# Reading a Nanobody Interface, One Mutation at a Time

Our target was the glycosyl transferase family 3 N-terminal domain-containing protein from the Parcubacteria group, and our binder was a nanobody. Computation alone judged whether each change strengthened, weakened or preserved binding, and the structures were modelled too; nothing here was measured.

Target sequence: MGHPFAKMFETALSKSTPTDNAVLTEAMRLLGKGYSPEEIFSVLERMSHGRLDDDETEILVEAVEEFETYRP

Starting binder sequence: QVQLQESGGGLVQPGGSLRLSCAASGSSGRLLAMGWYRQAPGKQRELVAAIIGRSGIVYADSVKGRFTISRDNAKNTVYLQMNSLKPEDTAVYYCTALENWNSPLYWGQGTQVTVSS

Binder numbering simply counts along the chain, not by an antibody scheme.

The site was built mostly from target helices. One stretch offered L24, T25, M28 and R29, followed by L31 and G32. Nearby sat P37, E38 and F41, and the far end of the chain supplied E66 through Y70, then R71 and P72. It was a largely greasy surface with an acidic patch at E66.

In the starting model, CDR1 placed R30 and L32 near the target's Y70. In CDR2, I52 and V58 covered L24 and M28, while S55 and G56 hydrogen-bonded to E66. In CDR3, W101 lay among P37, F41, F67 and R71. At the edge, the binder's K64 formed a salt bridge with D20.

Each design below altered the best design so far. Try guessing each outcome from its heading.

## Design 1: L32→I + Y59→S

For the L32→I + Y59→S variant, the predicted strength of binding persisted, about level with the start, which remained the best design so far. In CDR1, L32 had packed against the target's F67 and Y70; I32 kept only Y70. In CDR2, residue 59 made just slight contact with T25 either way. Leucine and isoleucine are alike in size and greasiness, which may be why little changed.

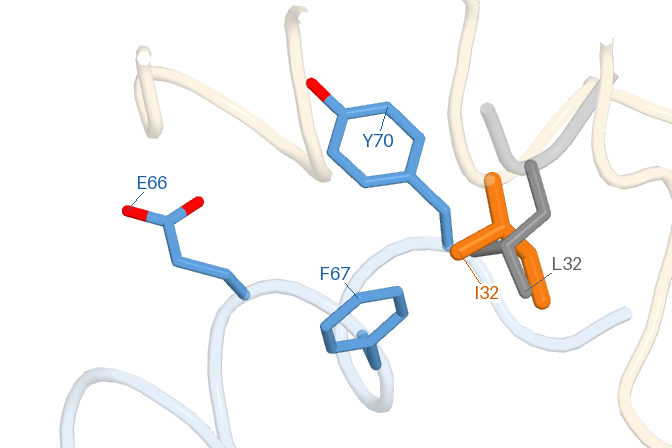
L32→I, with the old side chain in gray, the new one in orange and the target's E66, F67 and Y70 in blue. In every panel, a dashed line is a polar contact in that particular model; the text follows the consensus of the predictions, so the two can differ.

## Design 2: I52→K + L98→I

The I52→K + L98→I variant of the binder was predicted to lose a great deal of affinity, so the start was kept. I52, in CDR2, had nestled against the target's L24 and M28, and L98, in CDR3, against P37. The model gave no dependable placement for either replacement. A charged lysine probably suits that greasy pocket poorly, but the pair was tested together, so neither mutation can be blamed alone.

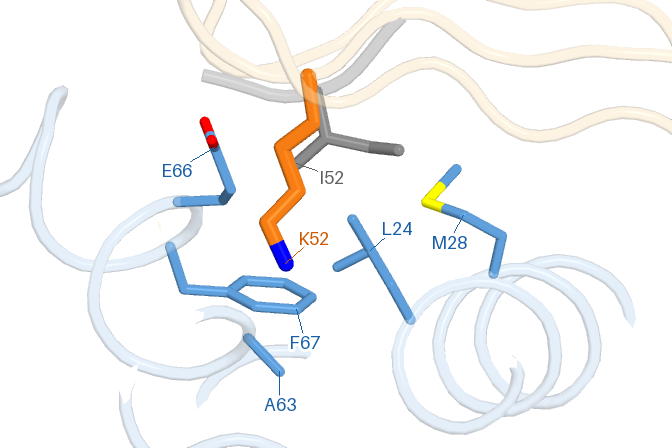
I52→K laid onto the earlier design's pose, beside the target's L24, M28, A63, E66 and F67.

## Design 3: G53→K

With G53→K in place, the binder was expected to bind the target less readily, and the mutation was dropped. G53 sits in CDR2, where its backbone had hydrogen-bonded to the target's Y70. K53 could not be placed reliably. Glycine has no side chain, so the likeliest problem was the bulk lysine brought to a tight spot.

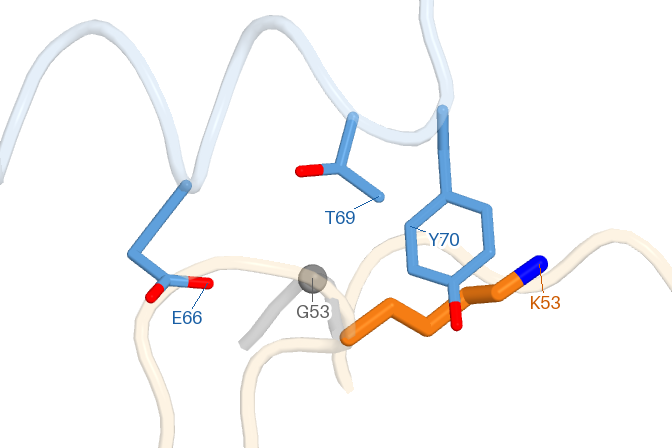
G53→K laid onto the earlier design's pose, near the target's E66, T69 and Y70.

## Design 4: I52→Y

For the I52→Y variant, the predicted strength of binding shrank, and the start stayed the best design so far. I52 had packed on the target's L24 and M28; Y52 had no trustworthy position. Tyrosine is considerably larger than isoleucine, and the space there may not have accommodated it.

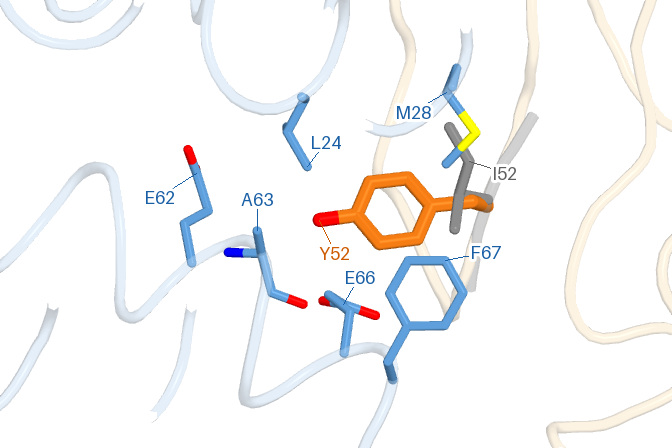
I52→Y, with the target's L24, M28, E62, A63, E66 and F67.

## Design 5: L32→Y

The L32→Y variant of the binder was predicted to gain affinity, and it became the best design so far. L32 had packed on the target's F67 and Y70. Y32 packed on T69 and Y70 instead, and its backbone hydrogen-bonded to Y70, as did that of neighboring A33. There were costs: R30 lost its contacts with Y70, and the binder's D61 came close to D20, which is also negative. The larger aromatic ring may have offered Y70 a better partner.

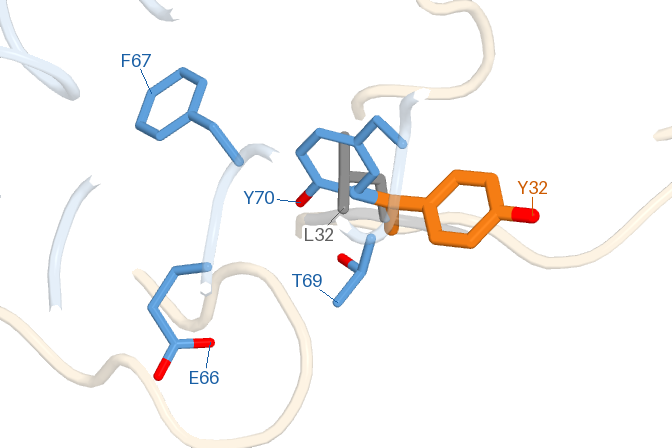
L32→Y, shown with the target's E66, F67, T69 and Y70.

## Design 6: W101→H

Carrying W101→H, the binder was predicted to bind the target far less readily, so W101 and Y32 both stayed. From CDR3, W101 had covered P37, E38, F41, Y70, R71 and P72, and its backbone had hydrogen-bonded with that of E38. H101 only grazed P37, E38 and F67. Y32 picked up new hydrogen bonds to the backbone of E66 and F67, but they evidently didn't compensate. Histidine is smaller and more polar, so it probably left much of that surface uncovered.

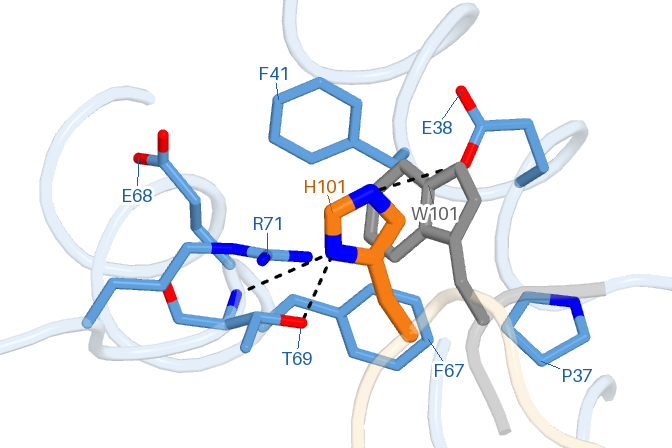
W101→H, with the target's P37, E38, F41, F67, E68, T69 and R71.

## Design 7: V58→L + L105→V

For the V58→L + L105→V variant, the modelled strength of binding shrank severely, and the L32→Y design was retained. V58, in CDR2, had packed on the target's L24, T25 and M28; L105, in CDR3, had packed on the target's L31. Neither new side chain was placed with confidence. All four side chains are greasy, so a mismatch in size is the likelier trouble, though this pair can't say at which position.

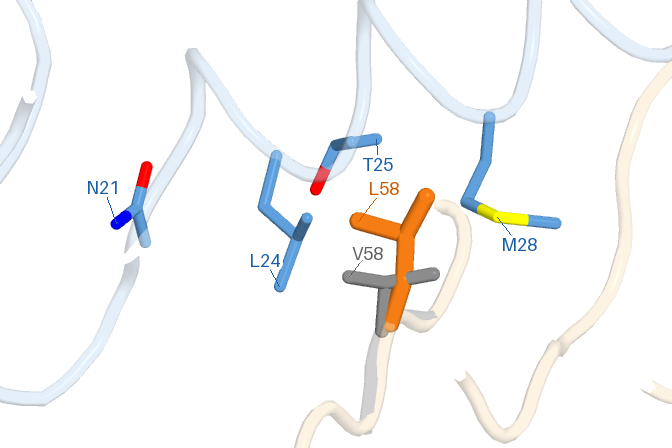
V58→L laid onto the earlier design's pose, beside the target's N21, L24, T25 and M28.

## Design 8: L31→P

The L31→P variant of the binder was predicted to keep its affinity, roughly level with the best design so far, which was left unchanged. The binder's own L31, in CDR1, had no steady contact with the target, and neither did P31. The binder's L98 now packed on the target's L31, a different residue with the same label. With so little touching at this position, there was little to lose.

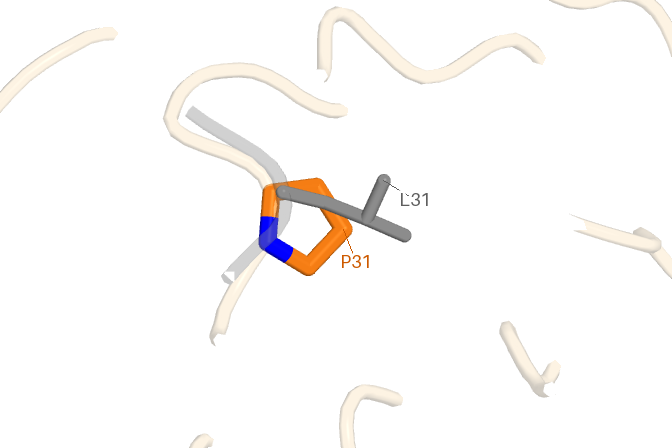
L31→P, with no target residue close enough to be drawn.

## Design 9: R54→H

Once R54→H was made, the binder was expected to bind the target much less readily, and R54 was kept. This CDR2 residue had reached E66 through a backbone hydrogen bond, whereas H54 had no settled position. A backbone contact alone doesn't explain why the side chain mattered. Perhaps arginine's firm positive charge suited the neighborhood of negative E66 better than histidine, which is often neutral.

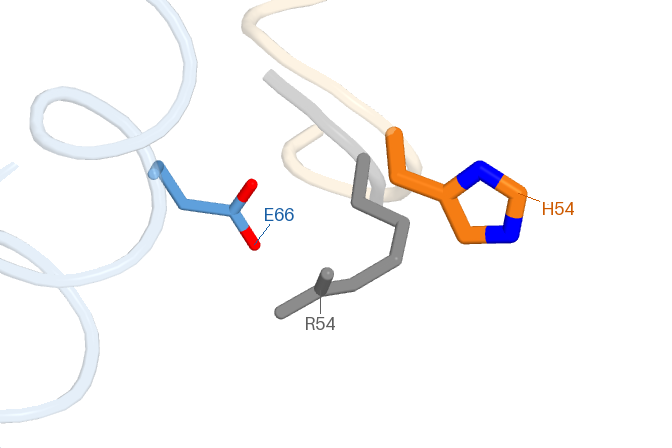
R54→H laid onto the earlier design's pose, beside the target's E66.

## Design 10: L105→I

For the L105→I variant, the predicted strength of binding shrank greatly, and L105 remained. It had packed on the target's L31, and the model couldn't place I105 securely. The two side chains match in size and polarity, so simple chemistry explains little here; a difference in shape is a tentative guess.

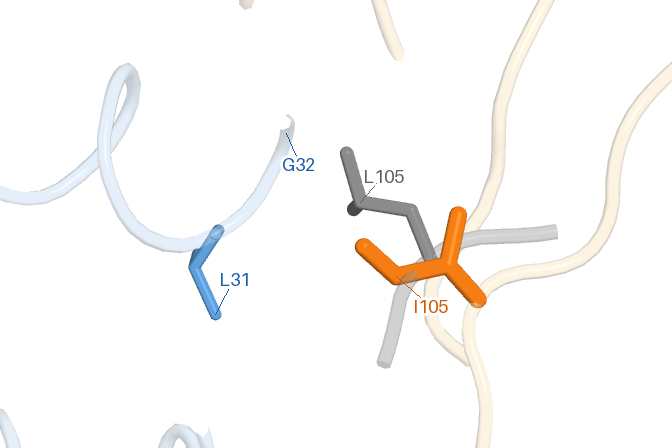
L105→I, near the target's L31 and G32.

## Design 11: Y32→F + A33→V

The Y32→F + A33→V variant of the binder was predicted to gain a great deal of affinity, and both mutations were carried forward in a new best design so far. Y32 had packed on the target's T69 and Y70; F32 packed on P37, F67 and Y70. A33 had touched Y70, while V33 packed on M28. R30 regained its packing on Y70, and W101 hydrogen-bonded to the backbone of F67. Two greasier side chains probably suited this surface, but the pair alone doesn't divide the credit.

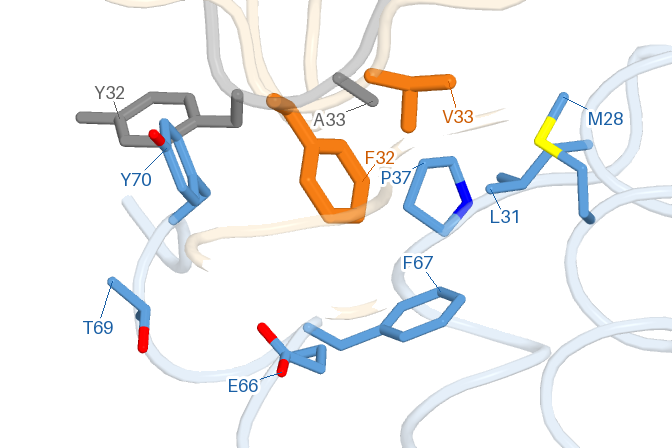
Y32→F + A33→V, with the target's M28, L31, P37, E66, F67, T69 and Y70.

## Design 12: F32→Y

Bearing F32→Y, the binder was predicted to bind the target far less readily, so F32 stayed. This isolated position 32 while V33 remained in place. Y32 gained hydrogen bonds to the backbone of E66 and F67 but lost packing on P37. Elsewhere, R30 no longer packed on Y70, and S55 lost its backbone hydrogen bond to E66. The added polar hydroxyl may have been a poor fit among greasy neighbors.

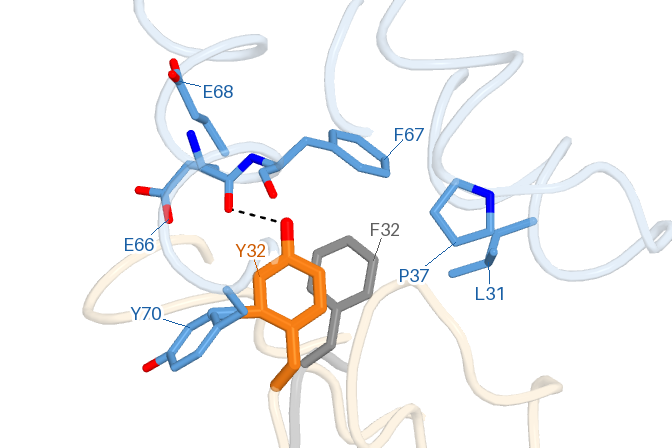
F32→Y, with the target's L31, P37, E66, F67, E68 and Y70.

## Design 13: G53→E + V58→L

For the G53→E + V58→L variant, the expected strength of binding shrank sharply, and neither mutation was kept. G53 had lightly touched the target's E66 and Y70, and V58 had packed on L24, T25 and M28. Neither replacement found a dependable position. A negative glutamate near negative E66 could have been repelled, but the effects of the two changes weren't separated.

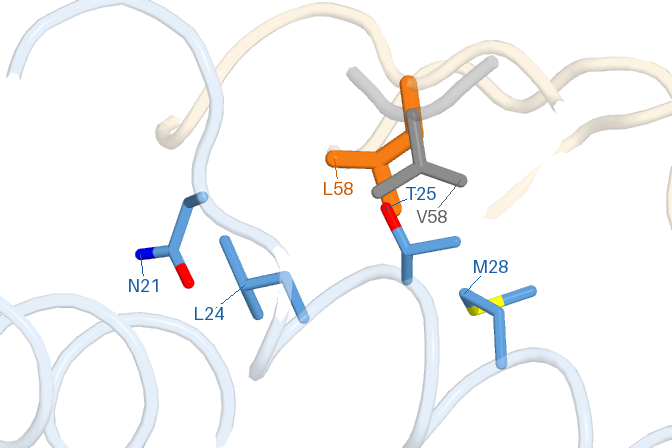
V58→L, shown with the target's N21, L24, T25 and M28.

## Design 14: L31→K + S55→D

The L31→K + S55→D variant of the binder was predicted to lose much of its affinity, and the best design so far stood. K31 actually gained packing on the target's T69 and Y70. S55, in CDR2, had made two kinds of hydrogen bond to E66, one through its backbone; D55 left only slight contact. Two negative charges facing each other may explain that loss, though the mutations were made together.

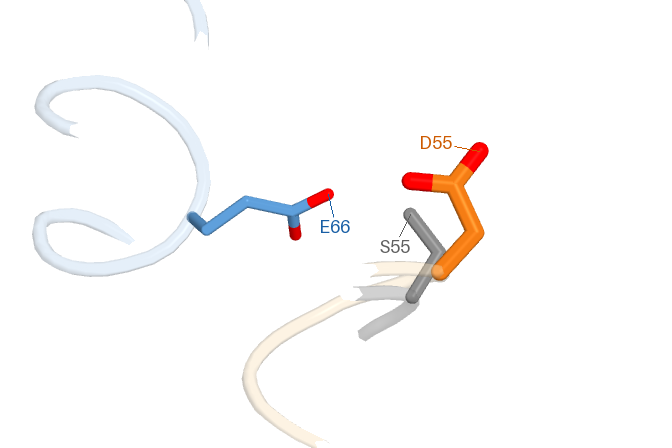
S55→D, beside the target's E66.

## Design 15: G53→S

With G53→S introduced, the binder was predicted to bind the target far less readily, so G53 was retained. On paper, S53 looked helpful: it hydrogen-bonded to E66 and packed on Y70. Yet R30 lost Y70, F32 lost P37 and Y37 lost its packing on M28. Even a small side chain may have disturbed the surrounding fit, but the contacts don't fully account for so large a drop.

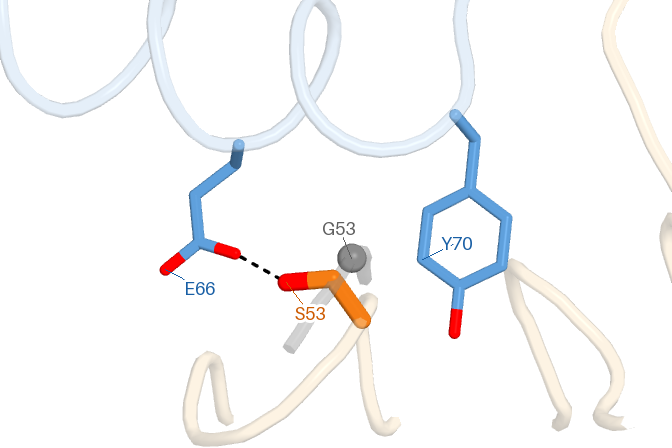
G53→S, with the target's E66 and Y70.

## Design 16: L31→M

For the L31→M variant, the predicted strength of binding persisted, about even with the best design so far, which was left as it was. The binder's L31 had only brushed the target's Y70, and M31 did the same. Both side chains are greasy and similar in size, consistent with so small an effect.

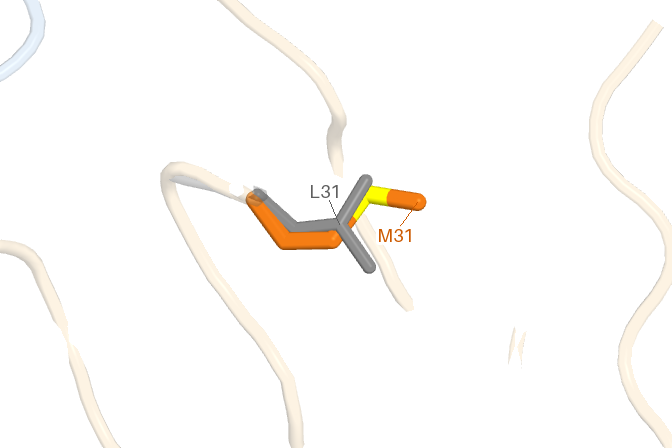
L31→M, with no target residue close enough to be drawn.

## Design 17: I52→Y

The I52→Y variant of the binder was predicted to lose a great deal of affinity, and I52 was kept. The same mutation had been tried on the starting binder, where the predicted loss was plain but smaller. Again I52 gave up packing on L24 and M28, and again Y52 had no reliable placement. Tyrosine's extra bulk remains the simplest explanation.

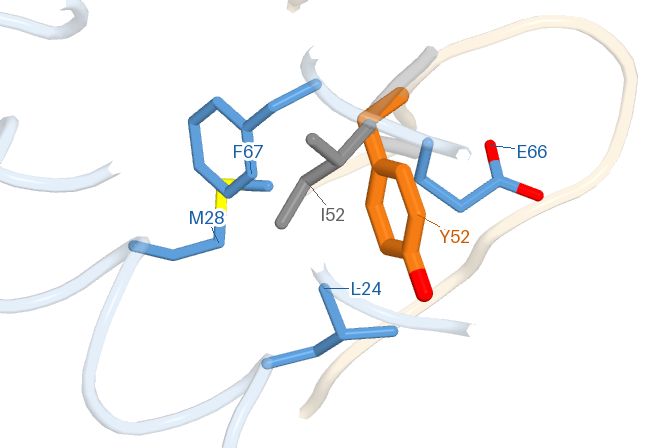
I52→Y, with the target's L24, M28, E66 and F67.

## The overall best

The best design overall was the one carrying F32 and V33, predicted to bind far better than the start.

Final binder sequence: QVQLQESGGGLVQPGGSLRLSCAASGSSGRLFVMGWYRQAPGKQRELVAAIIGRSGIVYADSVKGRFTISRDNAKNTVYLQMNSLKPEDTAVYYCTALENWNSPLYWGQGTQVTVSS

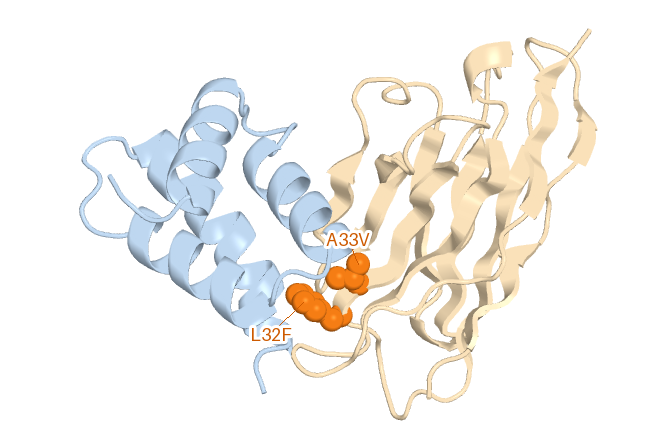
The whole final complex, with the target in pale blue, the binder in pale orange and the side chains that differ from the start as orange spheres.

## What this target wants from a binder

The predictions favored a greasy, closely fitted surface. At position 32, a phenylalanine against P37, F67 and Y70 did best. Tyrosine improved on leucine beside A33, but fell far behind phenylalanine beside V33. V33 itself packed on M28, though its separate contribution was never isolated.

W101 covered the broadest patch, from P37 to P72, and the predictions favored keeping that large aromatic. Position 52 called for a compact, greasy isoleucine against L24 and M28; tyrosine failed there twice, and lysine failed alongside another change. L105 was also best left alone, since even isoleucine was costly. V58 is less certain, because V58→L was only ever tested with a partner.

Around E66, the predictions favored keeping R54, and probably S55, whose replacement by aspartate came with a second mutation. G53 was best left bare: lysine and serine each hurt alone, and glutamate did no better in a pair. Binder position 31 was more forgiving, accepting proline or methionine with little change.

The things to avoid, then, were bulk at 52 and 53, a smaller polar ring at 101, and trust in new hydrogen bonds for their own sake. Several designs gained them and were still predicted to bind far worse.